# Fitting a nanobody to a Ruficoccus transcriptional repressor

How should a binder meet a surface that mixes opposite charges, exposed backbone and nonpolar rings? This site on a transcriptional repressor from Ruficoccus posed that problem, with a tyrosine and arginines on a helix beside a loop bearing glutamate, proline and glycine. All structures and binding effects described here came from computational prediction, not from experiments.

Target sequence: MPPSVRETRQRTAIRNALQSQNRPLKPKEIQELAQQECKSLGIATVYRNLRTMLEDGLVEKLEIPGLATCYSLPREIKRPILVCQRTGQIHWLKTRPADVDLSQVPPNFEYEGHEIIVYGQFQT

Starting nanobody: QVQLVESGGGLVQAGGSLRLSCAASGFTDNIEQVAWYRQAPGKEREWVAAIMPSNGFTKYADSVKGRFTISRDNAKNTVYLQMNSLKPEDTAVYYCYVEYEGEYWGQGTQVTVSA

This is the structural model for those sequences.
């Protein structure tokens, strides 16, 4: 089904919020940024739009237990991810994509992708 | 309408055990995450354990690994934290947390571990 006009405005605001930052964002951060264009945008509506946008391939999801779920626009190159365990902030590494040797994956395992996550803390 | 009610806290001696419960209501499917946090006096709230409802994966803070177990009873919409080998540094108010179209917190239940 095509989205309603309201849902199209909401998706556009969410996409612009994600595009405005060069890092994965939490739904609350997306809401705060997207409210600049769509002032009445509630947090539950952000979650619902993200779910359908994920199903439509318009966003990517990053799940780290103990941190609120994060989202970004789809990327051609998946960079390793830094997680600051003190603050919960998430950043892309700026280096070249990390290579994983997939030759050891058993032949009966259906590969669906991988992530490289680096856990640590920023010091002040 | 989401409501989270913790219970099971109390006073226990070091080396003892407690089981915390969090009764949850007011949500449907699509829970993103269920977790326990704690806050000791004068400290920031810290994550303790999480369970992903979609696949049952669990993860624990290093300070509690091997001692605490998070679990969920889907039939009762209840989340548990089994706490074994308790230490005085585990003394804190423990909060149930649910990510479901927003972030929701319980009122907290006090856990006090005496030496």
């Amino acid at each position: 089904m095509p989205p309603s006009v309201r849902e199209t405005r909401q998706r556009t605001a969410i996409r612009n919020a994600l595009q405005s930052q060069n890092r994965p964002l939490k739904p609350k951060e997306i809401q705060e940024l997207a409210q600049q264009e769509c002032k009445s945008l509630g947090i539950a509506t952000v979650y619902r739009n993200l779910r359908t946008m994920l199903e439509d391939g318009l966003v990517e999801k990053l799940e780290i237990p103990g941190l609120a779920t994060c989202y970004s626009l789809p990327r051609e190159i998946k960079r390793p991810i830094l997680v600051c365990q003190r603050t919960g902030q998430i950043h892309w590494l700026k280096t070249r994509p990390a290579d994983v040797d997939l030759s050891q994956v058993p032949p009966n395992f259906e590969y669906e992708g991988h992530e490289i996550i680096v856990y640590g803390q920023f010091q002040t | 309408q989401v409501q989270l009610v913790e219970s099971g806290g109390g006073l226990v001696q070091a080396g003892g055990s407690l089981r915390l419960s969090c009764a949850a209501s007011g949500f449907t499917d699509n829970i993103e995450q269920v977790a326990w946090y704690r806050q000791a006096p004068g400290k920031e709230r810290e994550w303790v354990a999480a369970i992903m409802p979609s696949n049952g994966f669990t993860k624990y803070a290093d300070s509690v690994k091997g001692r605490f177990t998070i679990s969920r009873d889907n039939a009762k919409n209840t989340v548990y934290l089994q706490m074994n080998s308790l230490k005085p540094e585990d003394t804190a108010v423990y909060y149930c947390y649910v990510e479901y179209e927003g972030e929701y917190w319980g009122q907290g239940t006090q856990v006090t571990v005496s030496a």

Numbering runs sequentially along each chain, with no antibody scheme. At the start, the binder's CDR3 loop faced the target's Y47, R48 and T69, its CDR2 lay against the target's E63 and P65, and its CDR1 reached both helix and loop. Each candidate carried one or more swaps and was compared with its parent, the best design up to that point.

## 1. N30E, E99D, G102D

Swapping in N30E, E99D and G102D made predicted binding much weaker. In the parent, binder N30 lay against target R51, E99 hydrogen-bonded to target Y47 and T69, and G102 grazed target I43 and Y47. The candidate could not be placed reliably. The shorter aspartate at 99 may have fallen short of its partners, though either added charge could also have mattered.

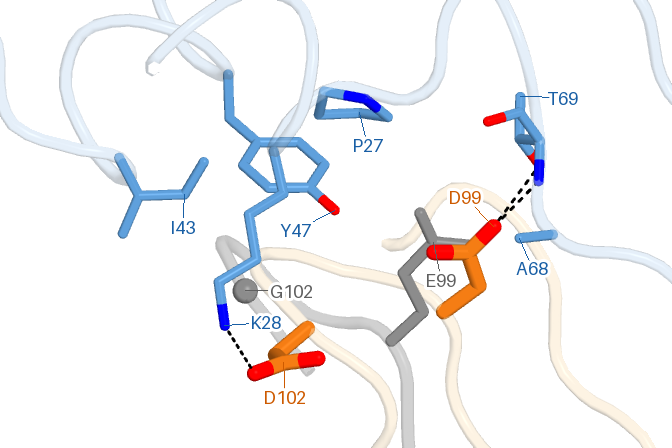
E99D and G102D are shown near target I43, Y47 and T69, with old side chains gray, new ones orange and target residues blue. These views use one predicted model apiece and draw its polar contacts as dashes; the description keeps to bonds found in a majority of the models.

## 2. E32L

With E32L alone, predicted affinity was higher, and this candidate became the parent. Binder E32 had rested on target Y47 and formed a salt bridge with target K61, but it also sat near the target's negative E63. Leucine kept the Y47 contact and shed both charge interactions. Avoiding repulsion, and the cost of stripping water from a carboxylate, probably outweighed the lost salt bridge.

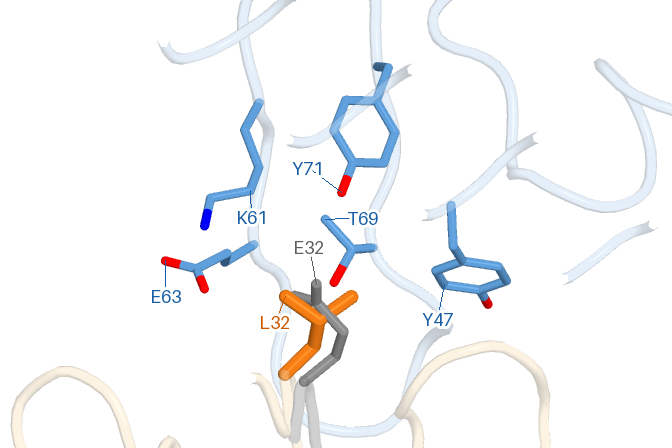
E32L is shown with target Y47, K61 and E63.

## 3. E99K

The charge reversal E99K was strongly disfavored by the calculation. Binder E99 had hydrogen-bonded to the target's Y47 and T69 side chains and the T69 backbone, while fitting against A68. The lysine version had no dependable placement. A carboxylate accepts hydrogen bonds whereas lysine donates them, so the pairing was probably lost.

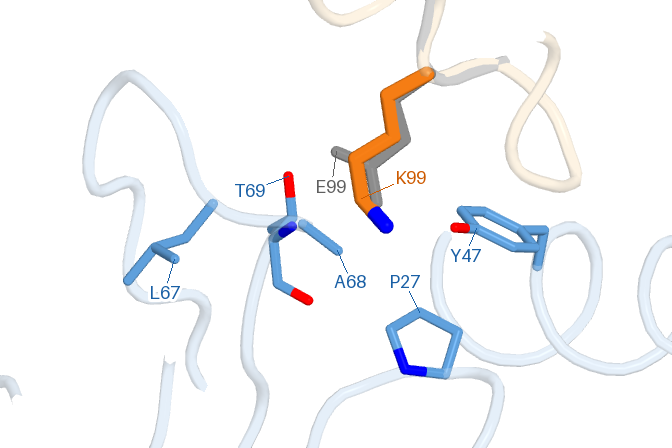
E99K is overlaid on the parent's pose beside target Y47, A68 and T69.

## 4. L32A, Y97N, G102S

The candidate with L32A, Y97N and G102S was expected to be a much weaker binder. Binder L32 had packed against target Y47, while Y97 and G102 only brushed target A68 and Y47, respectively. Alanine may have been too small to cover the tyrosine, but with no trustworthy complex and simultaneous swaps, the cause stayed open.

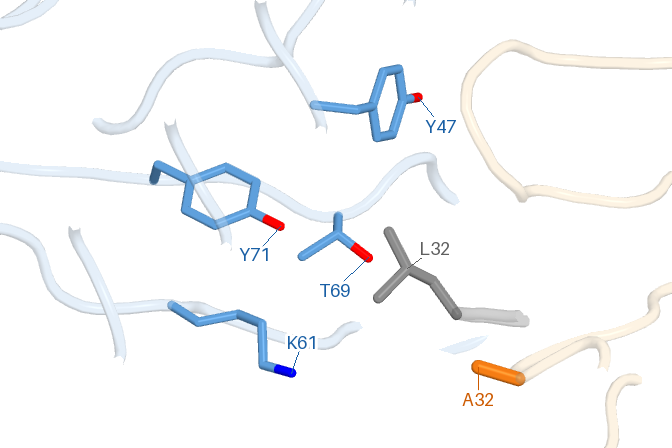
L32A is laid onto the parent's pose near target Y47, K61 and Y71.

## 5. L32D, M52L, F57Y

Together, L32D, M52L and F57Y gave far lower predicted affinity. Binder D32 traded packing on target Y47 for a salt bridge to K61, with the target's like-charged E63 close by. Binder L52 met target E63 and P65 as methionine had, and Y57 now skimmed P65.

Elsewhere, binder S54 gained a hydrogen bond to target E63 and E101 a salt bridge to target R51, while the framework's Y37 and W47 lost contacts with target G66 and P65, respectively. The result fitted the idea that an acid suited position 32 poorly, without isolating it.

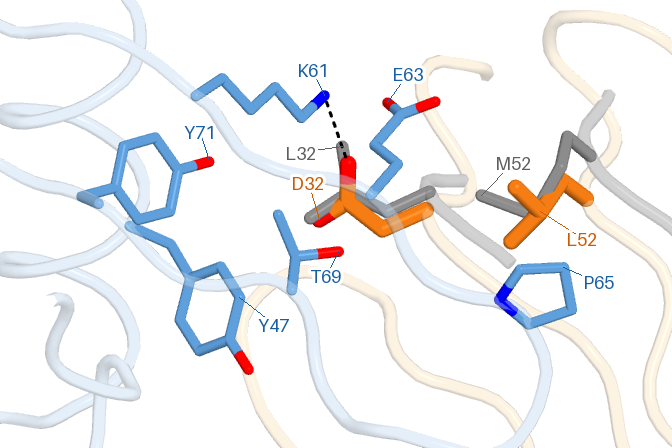
L32D and M52L are shown with target Y47, K61, E63 and P65.

## 6. Q33D, F57V, G102E

Predicted binding was far weaker after Q33D, F57V and G102E. Binder Q33 had touched target P65 and hydrogen-bonded to the backbone of G66 and L67, whereas binder F57 and G102 made little or no contact. No convincing complex emerged. Aspartate is shorter than glutamine and lacks its donor group, so it may have failed to hold that backbone.

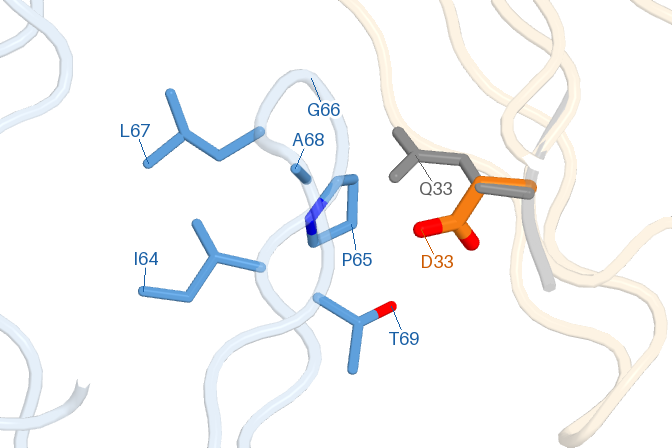
Q33D is superimposed on the parent's pose beside target P65, G66 and L67.

## 7. F57L, E99D, G102S

The calculation heavily disfavored the combination of F57L, E99D and G102S, and left its docking uncertain. Of the binder residues replaced, only E99 had been closely engaged, at target Y47, A68 and T69. Aspartate preserved the charge, so lost reach was again a plausible, though unproven, explanation.

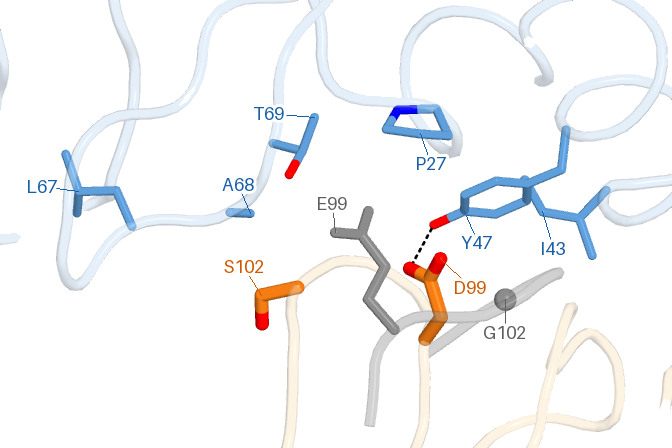
E99D and G102S are shown near target I43, Y47 and T69.

## 8. Y97P, E101D, G102A

Y97P, E101D and G102A lowered predicted affinity sharply. Binder E101 had rested against target A44 and Y47, while Y97 and G102 made only glancing contacts. The new contacts could not be established. Proline may have distorted the strand entering CDR3, or the shorter acid may have missed the target helix.

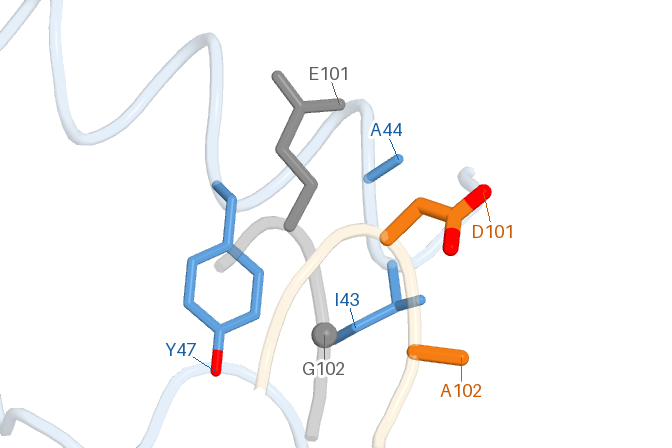
E101D and G102A are overlaid on the parent's pose by target I43, A44 and Y47.

## 9. S54D, K59E, G102R

With S54D, K59E and G102R, the nanobody was expected to be a far weaker binder. Binder K59 had lain across target P65 and hydrogen-bonded to Y119, and binder S54 had sat at the edge of target E63. The candidate found no reliable orientation. New acids in CDR2 could have repelled E63, and arginine could have crowded target Y47.

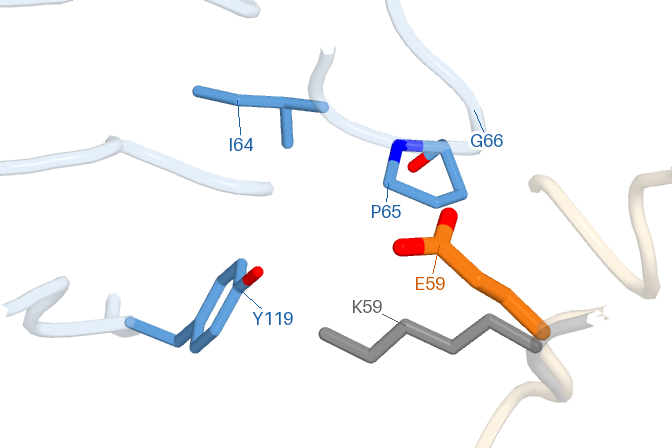
K59E is laid onto the parent's pose near target P65 and Y119.

## 10. N30Y, E99L, G102I

N30Y, E99L and G102I left predicted binding much weaker. The swaps replaced the binder's contact with target R51, its carboxylate at target Y47 and T69, and a glycine bordering Y47. The resulting complex was too uncertain to read, but added hydrophobic bulk apparently did not make up for the polar groups removed.

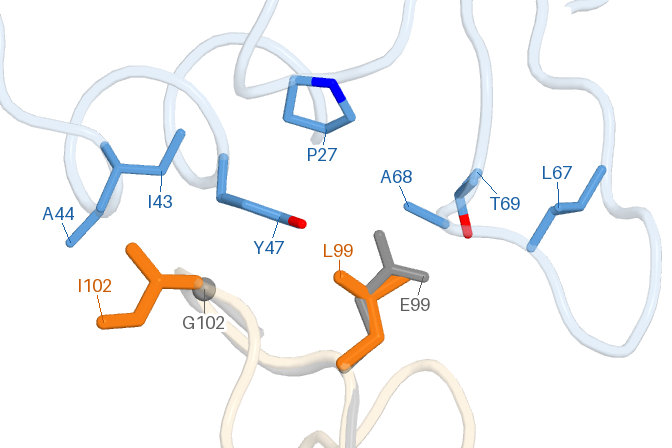
E99L and G102I are superimposed on the parent's pose near target I43, Y47 and T69.

## 11. E99L

On its own, E99L gave much lower predicted affinity, so the previous candidate's other swaps were not needed for a large loss. No credible binding geometry remained. Leucine could in principle pack against target Y47 and A68, but its side chain cannot hydrogen-bond, which pointed to glutamate's polar tip as the important feature.

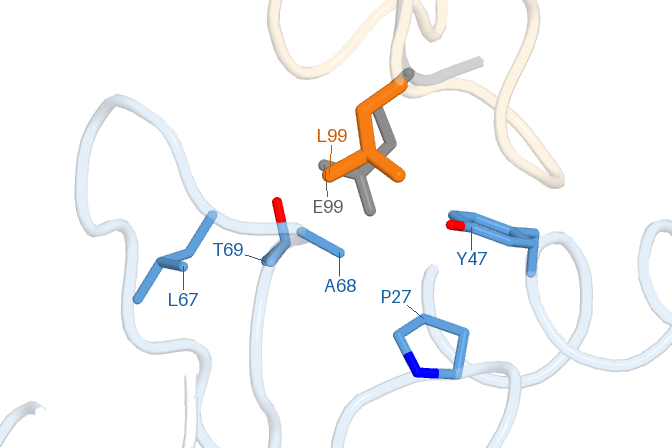
E99L is overlaid on the parent's pose beside target Y47, A68 and T69.

## 12. N30Q, L32Y, M52I

The set N30Q, L32Y and M52I was strongly disfavored by the calculation. In the parent, these binder positions had touched target R51, Y47 and the E63–P65 stretch, respectively, but the candidate's placement was unresolved. A bulky ring at 32 or branching near the backbone at 52 might have spoiled the fit.

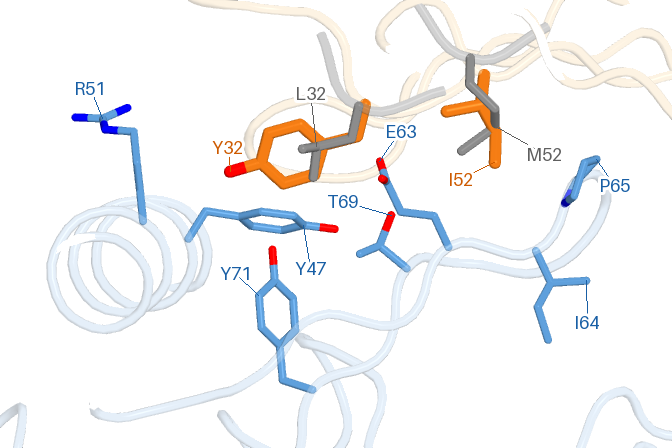
L32Y and M52I are shown with target Y47, R51, E63 and P65.

## 13. M52L, P53I, Y100W

M52L, P53I and Y100W made predicted binding stronger, and all were carried into the new parent. Binder L52 retained the packing against target E63 and P65, I53 made no lasting contact, and W100 only grazed target Y47, as tyrosine had. Binder S54 gained a hydrogen bond to target E63, while E101 lost its packing against target Y47.

Replacing proline may have let CDR2 settle differently. Yet the same S54 bond had appeared in candidate 5, so the contacts did not fully explain the gain, and no single swap could be credited.

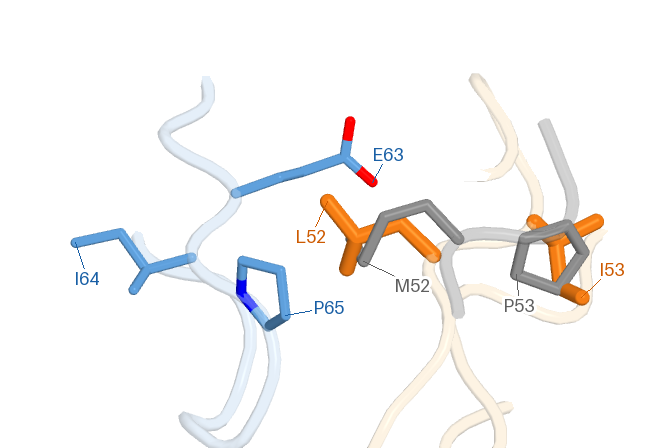
M52L and P53I are shown beside target E63, I64 and P65.

## 14. E99W

The E99W candidate was expected to be a much weaker binder and could not be docked with confidence. Tryptophan offered a broad ring but could not reproduce glutamate's hydrogen bonds to target Y47 and T69. It may also have been too large for the space.

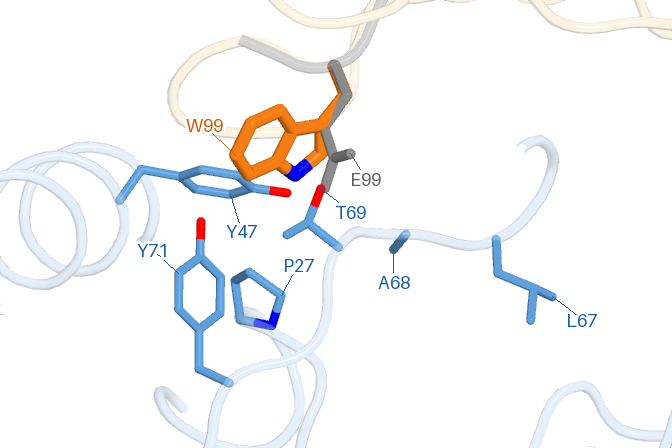
E99W is laid onto the parent's pose among target Y47, T69 and Y71.

## 15. T58K

After T58K, predicted affinity was about the same, and the parent was kept. Neither threonine nor lysine at this binder position contacted the target consistently, which probably explained why the extra charge mattered so little.

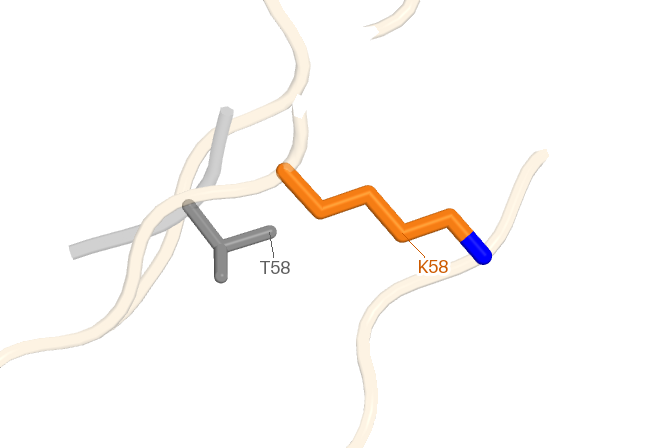
T58K is shown with no target residue near enough to draw.

## 16. L32K, E99I, W100Y

Combining L32K, E99I and W100Y made predicted binding far weaker. The binder lost the leucine against target Y47 and the carboxylate bonded to Y47 and T69, while position 100 reverted to tyrosine. No dependable complex was obtained. Earlier single swaps made position 99 a likely cause, although lysine near target K61 could have added repulsion.

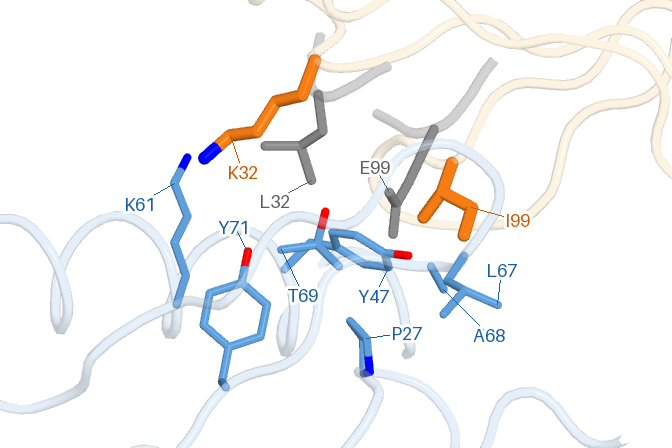
E99I and L32K are overlaid on the parent's pose near target Y47, K61 and T69.

## 17. N30G, I31V, N55S

N30G, I31V and N55S left predicted binding essentially unchanged and were not carried forward. Binder G30 gave up most of the contact with target R51, and positions 31 and 55 stayed off the interface. A new backbone hydrogen bond from binder D29 to R51, and renewed packing of binder E101 against target Y47, may have compensated.

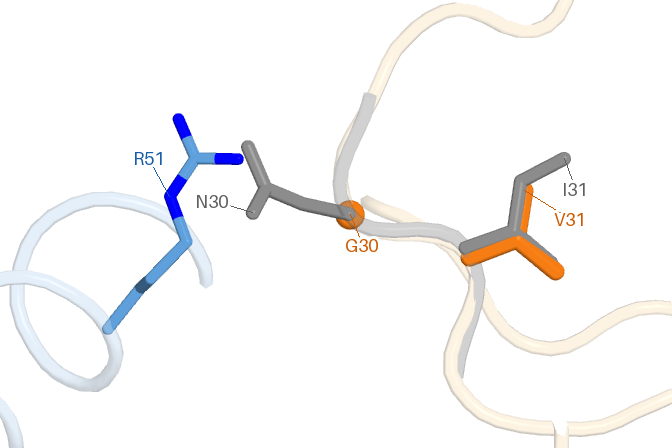
N30G and I31V are shown with target R51.

## 18. E99A

Predicted affinity was far lower with E99A. Alanine removed the binder's carboxylate from target Y47 and T69, and no reliable arrangement was found. Because so small a residue was unlikely to clash, the loss suggested that glutamate's own interactions were what mattered.

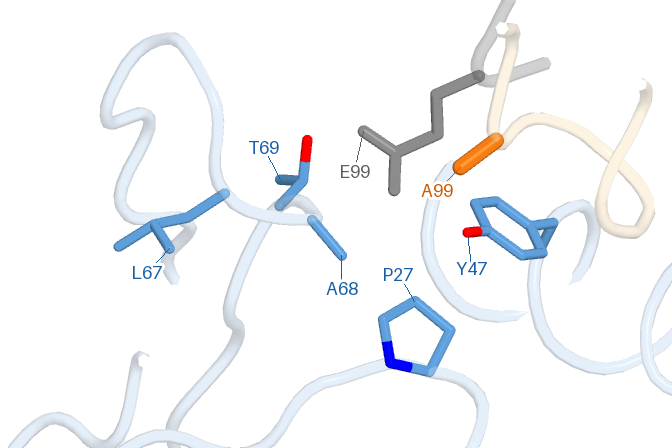
E99A is superimposed on the parent's pose beside target Y47, A68 and T69.

## The resulting design

Candidate 13 was the best overall, carrying E32L, M52L, P53I and Y100W. Its predicted binding was much stronger than the starting nanobody's, with moderate confidence in the modelled interface.

Final sequence: QVQLVESGGGLVQAGGSLRLSCAASGFTDNILQVAWYRQAPGKEREWVAAILISNGFTKYADSVKGRFTISRDNAKNTVYLQMNSLKPEDTAVYYCYVEWEGEYWGQGTQVTVSA

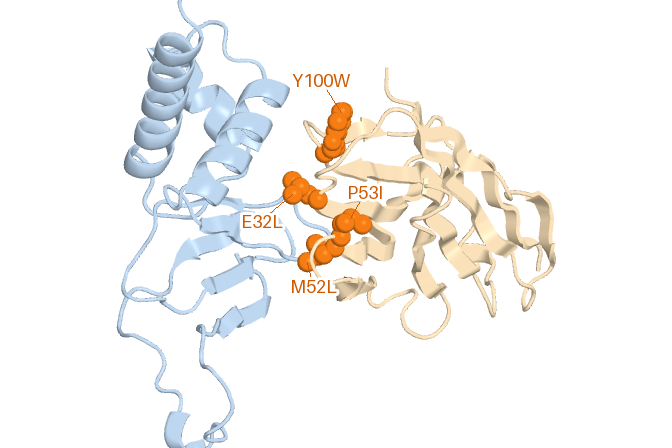
The final complex is shown with the target pale blue, the binder pale orange and side chains that differ from the start as orange spheres.

## What this target wants from a binder

Above all, the predictions favored glutamate at binder position 99, hydrogen-bonded to target Y47 and T69. Lysine, leucine, tryptophan and alanine were each strongly disfavored alone, as was aspartate alongside other swaps. At binder position 32, they favored leucine over glutamate against target Y47, even at the price of a salt bridge. Smaller, aromatic and other charged residues there appeared only in disfavored combinations.

Along the target loop, the favored design used Q33 to bond with the backbone of target G66 and L67, W47 to cover G66, and A50, L52 and K59 to pack around target P65, with S54 bonding to target E63. At the helix, binder E101 paired with target R48, and N30 lay against target R51. None of these positions was tested alone, so their requirements were less certain.

The calculations tolerated the swaps at binder positions 31, 55 and 58, away from the interface. They disfavored every candidate that added an acid near the target's E63 loop or replaced binder G102, although other swaps always accompanied those changes. The predicted preference was for a precisely placed carboxylate at 99, with moderately sized nonpolar side chains against target Y47 and P65.